User: What surface does this antibody Fv cover on its target, a PH domain-containing protein from Pseudomonadota?

Target: MENEEMMIHVRFAPDGTVVKISECPSELSTQQWFNLLASSTTDHYETLSGGRALFRLPKQQVDQLKSSAA

Starting Fv: VH: QVQLVQSGAEVKKPGSSVKVSCKASGYTLGSFTIEWVRQAPGQGLEWMGIIDTYEGDIDYNQRFKGRVTITADESTSTAYMELSSLRSEDTAVYYCARENYYKGTTSALWGQGTLVTVSS VL: DIVMTQTPLSLSVTPGQPASISCRSSQSLDQPFLKGLLHWYLQKPGQSPQLLIYEISNRASGVPDRFSGSGSGTDFTLKISRVEAEDVGVYYCMQSLQYPPTFGQGTKLEIK

Here is the predicted structure of the unmutated complex.
Amino acid sequence: MENEEMMIHVRFAPDGTVVKISECPSELSTQQWFNLLASSTTDHYETLSGGRALFRLPKQQVDQLKSSAA
Amino acid sequence: QVQLVQSGAEVKKPGSSVKVSCKASGYTLGSFTIEWVRQAPGQGLEWMGIIDTYEGDIDYNQRFKGRVTITADESTSTAYMELSSLRSEDTAVYYCARENYYKGTTSALWGQGTLVTVSS
Amino acid sequence: DIVMTQTPLSLSVTPGQPASISCRSSQSLDQPFLKGLLHWYLQKPGQSPQLLIYEISNRASGVPDRFSGSGSGTDFTLKISRVEAEDVGVYYCMQSLQYPPTFGQGTKLEIK
């Protein structure tokens, strides 16, 4: 059974402050959500231009992380 | 094979507008970003702006002060850059480029360039 | 905007000899959560620019191992261990730390 991948986009200020992050649960701040995602993987994180990055994670893992925040 | 194909060269008068198209051909599934970069004759590269089709985000180089409008038409896999209030110094080759962040690839795709000549 | 300064602006190199290009940013490109935010492009005569080195030191697909990049903070270097005829063109560095991304002025490499 193949897992569907989900992309979570992050944008940082030059100092590393999280300015924007997609799929953030209402229970968490943007910084808390970034910290949770970053702690869950080191291999599925990519740097993009303009102070951006993304996580490529299985949708089930993202859903599980969201559920654990409730 | 994936290519970015741009519209043809244009000759414009000062004060008018130009709209350059950039169509992805071949394989176009999934989210991508399109950046626009220009190069005046004999000069270096100047970033103009970016559209992210996944997030719907658009960012512009403030140097152009609202003269640039970047759009996308998802039904045709085409991005557009419109530059208004043209001046002679806007004569340049305009490139689109695609940042490919699907699958972790490091290659960037660049269109062939569109020469826009602004002359009185 | 971050200003990127390249030196030299022009190089003339005998085939088989090394070449080195410097790129300096007006502010540090270090960031705690992002990989190297400095990239190199090559524009061969009559062509669109193409990615050469990404994230300071990683070669793009198909780029020979005679190309290497290094640096941190404000100072970055592209090296070609043995210049070949196919290496002619204009080399640009570009920062991706913040919008707008900005390029160096370019370094034209020619064969002597």

Reply: It covers mainly strands and adjoining loops, a surface mixing hydrophobic and basic side chains. All structures and binding outcomes here are computed, not measured. H: and L: mark the binder's heavy and light chains, target residues have no prefix, and numbering runs sequentially along each chain.

User: What happens with H:D52->W and H:G104->N?

Reply: Predicted binding is about unchanged. In CDR-H2, H:W52 trades a salt bridge with R52 for packing against H9, L48 and L54, perhaps an even exchange. Position H:104 in CDR-H3 has no lasting contact either way.

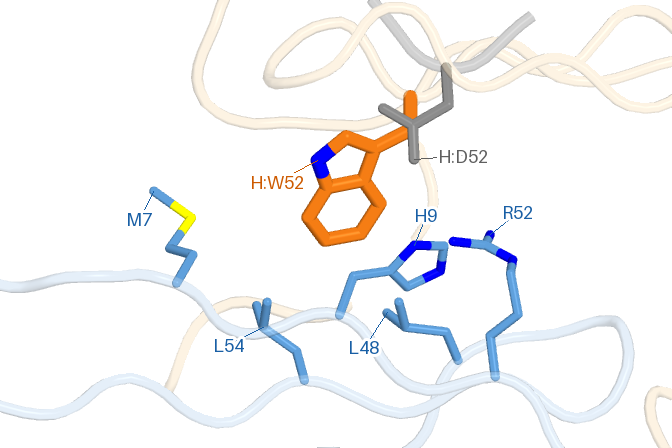
H:D52->W near H9, L48, R52 and L54, with the old side chain gray, the new one orange and target residues blue. The close-ups each come from a single predicted structure, whose polar contacts are dashed; the text goes by what most predictions agree on, which may be fewer bonds.

User: And H:S31->F with L:Y99->L?

Reply: The complex is predicted to be about as stable. H:F31 in CDR-H1 rests against M7, which serine only grazes. L:L99 in CDR-L3 still meets G50 but lacks tyrosine's hydrogen bond to R52.

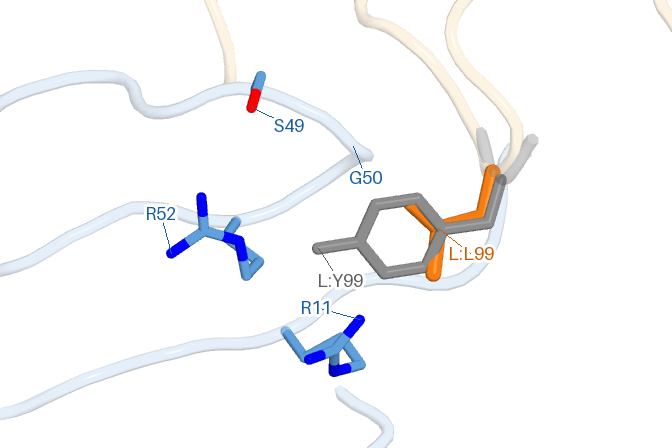
L:Y99->L beside S49, G50 and R52.

User: What about L:L34->W and L:S96->N?

Reply: This design is predicted to weaken binding. Originally, L:L34 in CDR-L1 sits against F12, T47 and G51, while L:S96 in CDR-L3 forms backbone hydrogen bonds with G50 and G51. Larger residues may crowd that turn, but the new pose is too uncertain to tell.

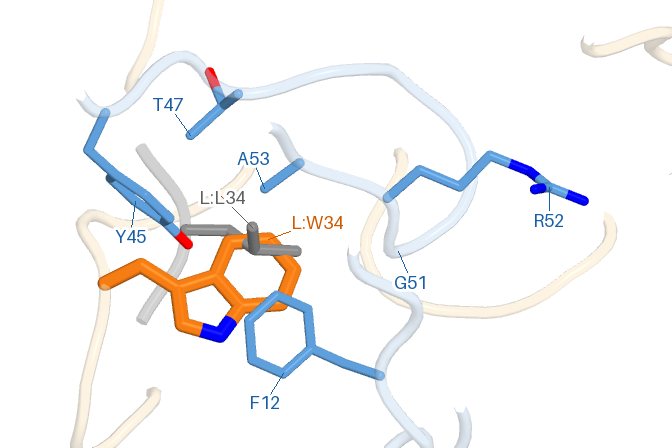
L:L34->W with F12, T47 and G51.

User: How do L:F33->V and L:S96->D fare?

Reply: They leave predicted binding much the same. In CDR-L1, valine loses G16 but keeps F12, F34 and the backbone hydrogen bond to Y45. L:D96 preserves serine's backbone bonds and adds a bond to G50, while L:L97 loses its bond to G51.

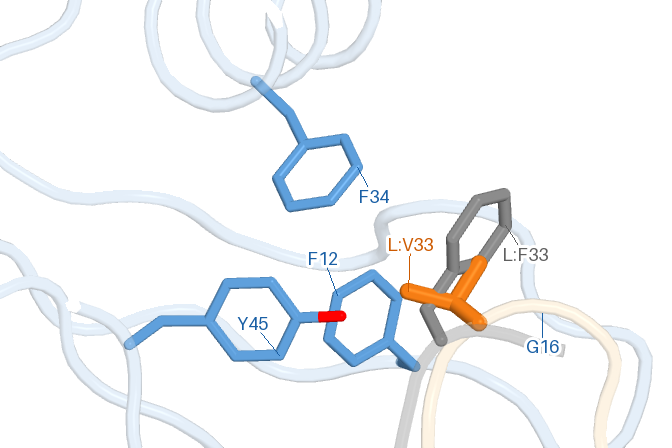
L:F33->V among F12, G16, F34 and Y45.

User: And H:K103->R with L:Q31->L?

Reply: Predicted stability holds level. Both positions, in CDR-H3 and CDR-L1 respectively, only skim the target before and after. Nearby, L:F33 exchanges packing against G16 for Y45.

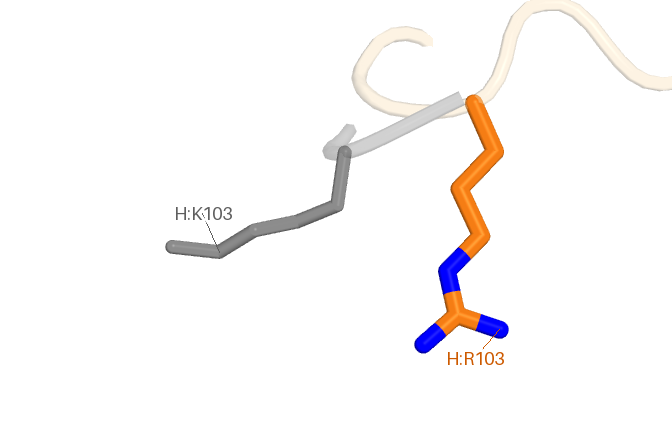
H:K103->R, with the old binder overlaid on the new pose and no target residue close enough to draw.

User: What do H:D57->W and L:Q98->V do?

Reply: The pair is predicted to destabilize the complex. It removes the CDR-H2 charge that pairs with K20 and replaces a CDR-L3 glutamine lying against P14. Losing the salt bridge may matter, but no reliable pose emerges.

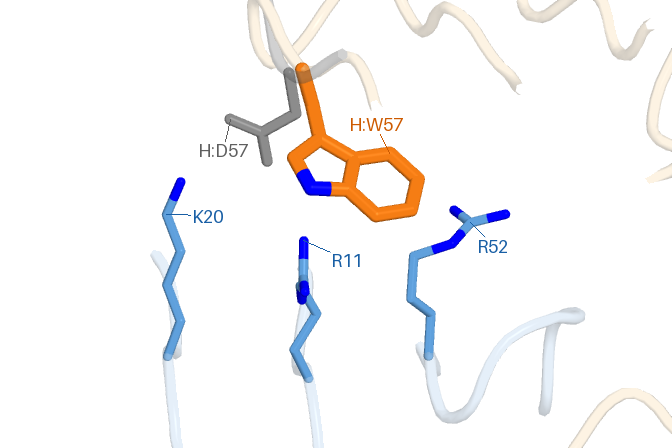
H:D57->W near R11, K20 and R52.

User: What about H:K103->Y and L:L34->S?

Reply: This is predicted to weaken binding, and the new contacts cannot be placed. H:K103 only brushes E46 and R56, so I suspect that small, polar serine poorly replaces leucine against F12, though the mutations are not separated.

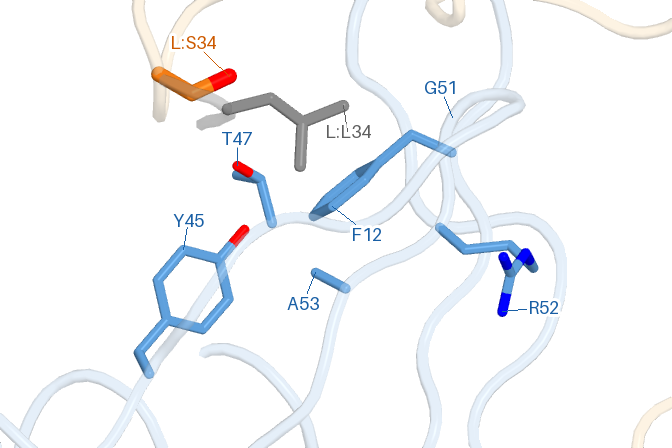
L:L34->S beside F12, T47 and G51.

User: And L:F33->Q with L:Q98->K?

Reply: They are predicted to destabilize the complex, so the start remains the running best. The binding geometry is unresolved. Polar glutamine may suit F12 and F34 less than phenylalanine or valine does, but lysine near P14 could also be responsible.

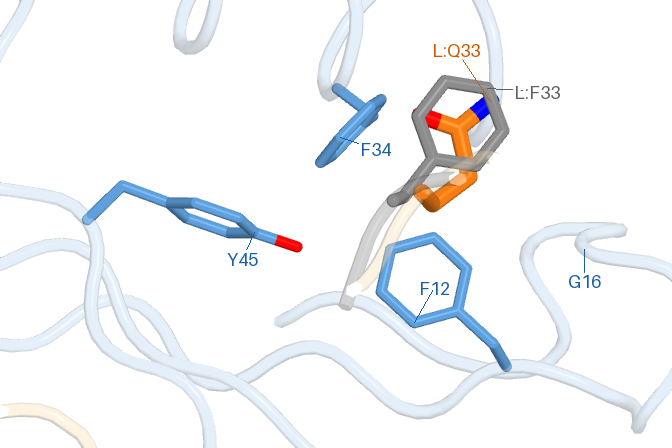
L:F33->Q with F12, F34 and Y45.

User: What comes of L:Q31->L and L:P101->L?

Reply: This design is predicted to strengthen binding and becomes the running best. L:L101 in CDR-L3 reaches S49, where proline has no stable contact. L:L31 stays peripheral, and neighboring contacts with G16 and the L:S96 bond to G51 disappear. Since L:Q31->L also appears in a neutral design, the new S49 packing is the likelier cause, though unproven.

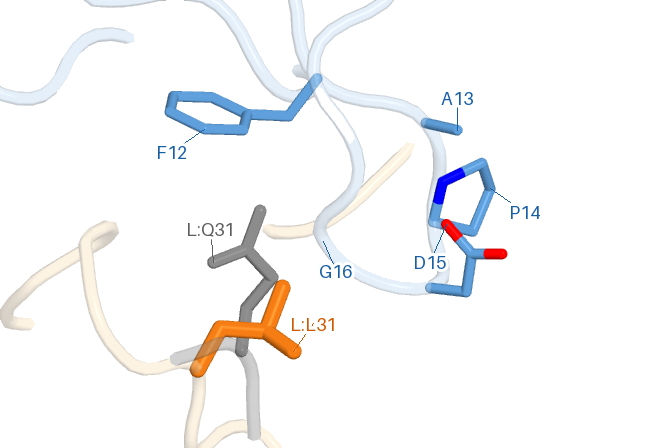
L:Q31->L alongside P14, D15 and G16.

User: From there, what about H:Y54->F and L:S96->A?

Reply: Predicted binding hardly moves. The CDR-H2 ring still covers M7 and H9, and alanine retains the S49 contact and backbone bond to G50. Neither hydroxyl seems essential.

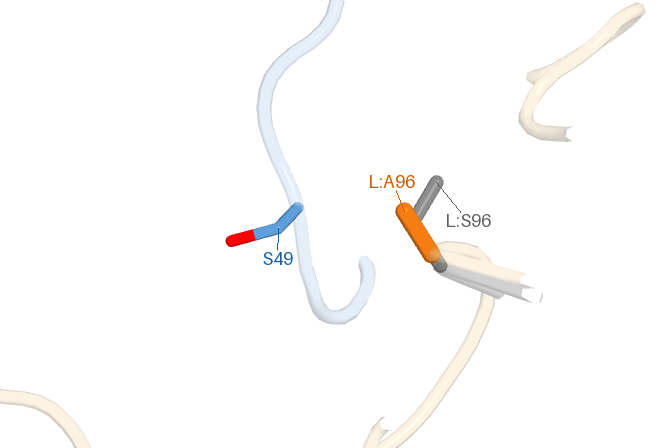
L:S96->A next to S49.

User: And H:E55->F with L:Q98->S?

Reply: Modelled stability is similar, so neither is kept. H:F55 in CDR-H2 extends from H9 to R11 and K20, but L:S98 gives up P14 and H:Y54 shifts from M7 to S22. Gains and losses may cancel.

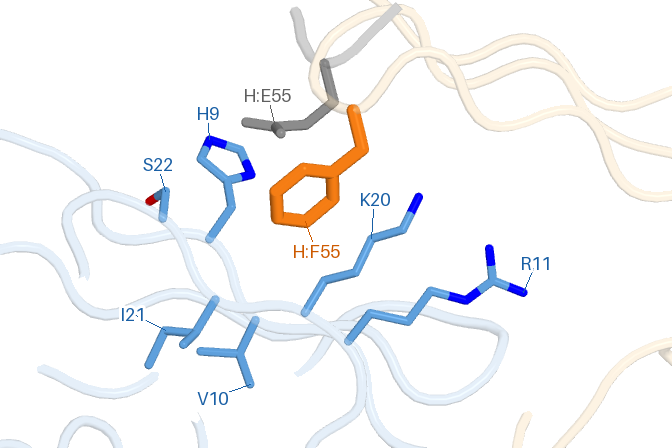
H:E55->F near H9, R11 and K20.

User: How about L:F33->Y and L:Y99->F?

Reply: The pair is predicted to stabilize the complex and joins the running best. L:Y33 keeps F12, F34 and Y45 and also reaches the helix residue A38. L:F99 stays against S49 and G50 despite losing hydrogen bonds to S49 and R52. Ring packing plausibly matters more there than those bonds, but either mutation could supply the gain.

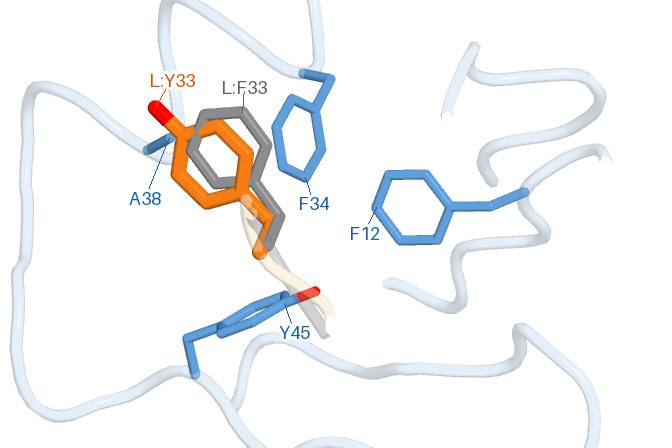
L:F33->Y among F12, F34, A38 and Y45.

User: What do H:T33->S and H:Y101->I do?

Reply: Binding is predicted to stay about level, and neither is retained. Position H:33 in CDR-H1 remains at the fringe of R52. In CDR-H3, isoleucine loses tyrosine's packing against L48 and L54; the contacts do not explain why this is tolerated.

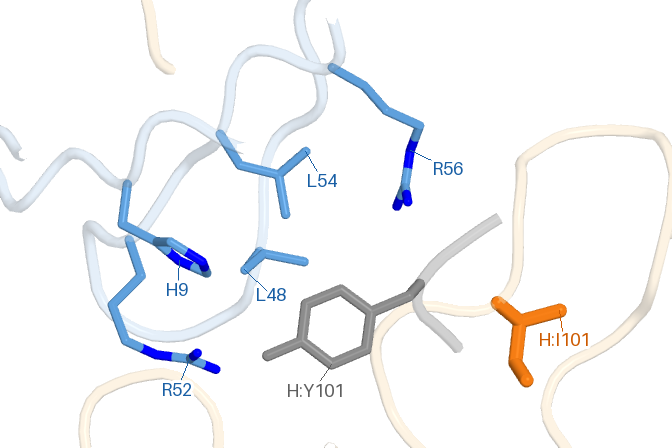
H:Y101->I with H9, L48, L54 and R56.

User: And H:D52->E with H:E55->R?

Reply: This design is predicted to weaken binding. The longer H:E52 loses the R52 salt bridge despite keeping its charge, and L:Y33 loses A38. H:R55 still meets H9, but its positive charge may be unwelcome near K20.

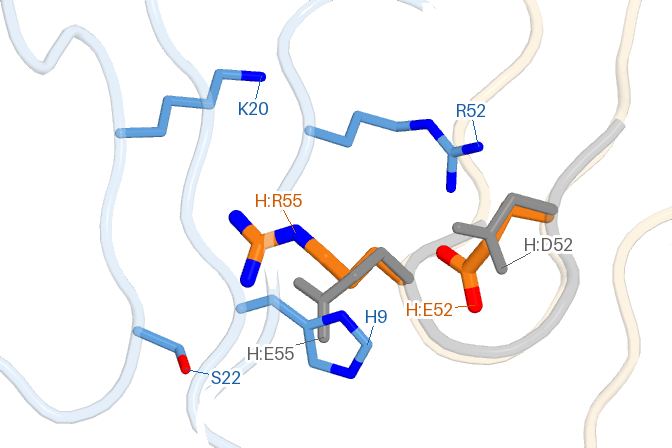
H:E55->R and H:D52->E near H9, K20 and R52.

User: What about H:T33->S with H:E55->V?

Reply: Together they are predicted to strengthen binding, and both enter the running best. H:S33 still grazes R52, and valine lies against H9 as glutamate does, so these contacts offer no clear explanation. A compact nonpolar group may suit H9, but its effect is not isolated.

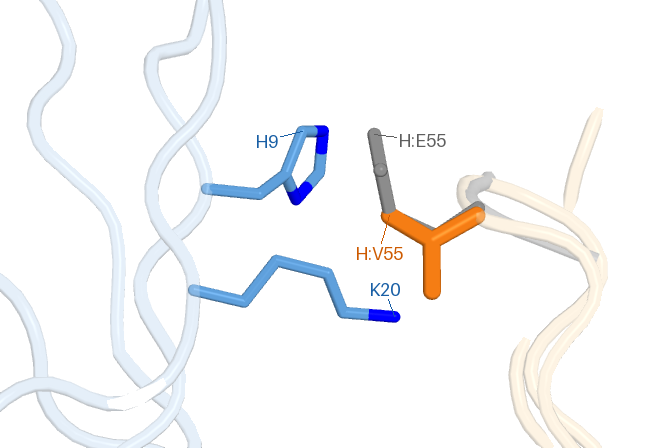
H:E55->V beside H9 and K20.

User: How do H:E99->D and H:Y101->F fare?

Reply: They are predicted to destabilize the complex greatly. In CDR-H3, H:E99 hydrogen-bonds to S49 and forms a salt bridge with R52, while the shorter aspartate scarcely reaches either. H:Y101, now touching M7, H9, L48 and L54 and bonding to H9 and R56, keeps only L48 as phenylalanine. The earlier tolerance of isoleucine there points toward the shortened acid, although that comparison uses a different background.

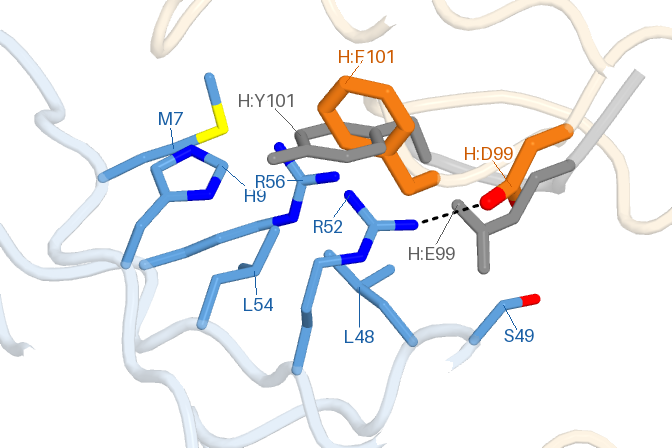
H:Y101->F and H:E99->D with H9, L48, S49 and R52.

User: And L:L34->T with L:E55->N?

Reply: This is predicted to weaken binding sharply. Threonine loses leucine's packing against F12 and G51, and neighboring L:Y33 stops packing against A38 and Y45. In CDR-L2, L:N55 loses only a faint T47 contact. Leucine may therefore help seat CDR-L1 as a whole.

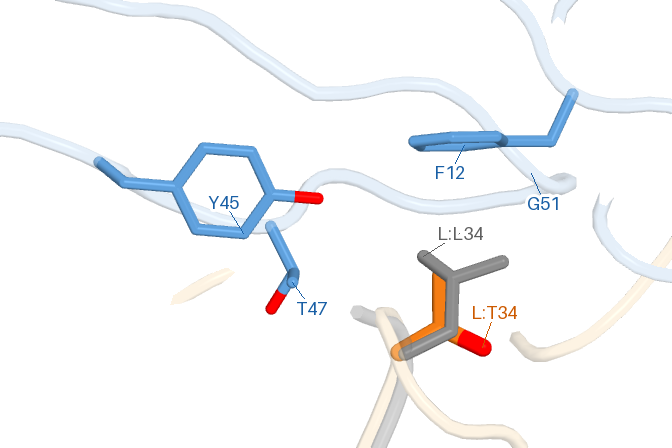
L:L34->T near F12, Y45, T47 and G51.

User: Which design comes out best overall?

Reply: It carries H:T33->S, H:E55->V, L:Q31->L, L:F33->Y, L:Y99->F and L:P101->L. It is predicted to bind far better than the start, with moderate confidence in the modelled interface.

Final Fv: VH: QVQLVQSGAEVKKPGSSVKVSCKASGYTLGSFSIEWVRQAPGQGLEWMGIIDTYVGDIDYNQRFKGRVTITADESTSTAYMELSSLRSEDTAVYYCARENYYKGTTSALWGQGTLVTVSS VL: DIVMTQTPLSLSVTPGQPASISCRSSQSLDLPYLKGLLHWYLQKPGQSPQLLIYEISNRASGVPDRFSGSGSGTDFTLKISRVEAEDVGVYYCMQSLQFPLTFGQGTKLEIK

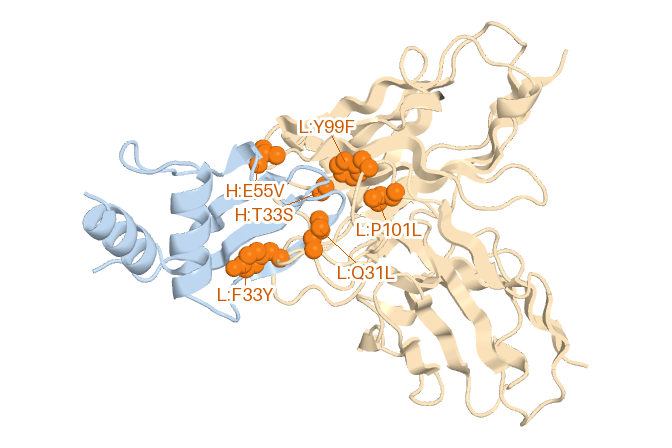
The whole final complex, with the target pale blue, the binder pale orange and side chains that differ from the start as orange spheres.

User: What does this target want from a binder?

Reply: The predictions favor acids facing its basic strand residues: aspartates at H:57 and H:59 for the R11 and K20 patch, and aspartate at H:52 with glutamate at H:99 for R52. They also favor hydrophobic cover, with tyrosine at L:33 against F34, A38 and Y45, leucine at L:34 against F12, and L:F99 and L:L101 around S49. L:S96 and L:L97 hold the G50 and G51 turn through backbone bonds, while H:V55 and H:Y101 cover H9 from positions that tolerate some variation.

Because the mutations come in pairs, individual preferences remain inferences. The predictions argue against replacing L:L34, putting glutamine at L:33 or arginine at H:55, removing the H:57 acid, and changing the length of the acids that reach R52.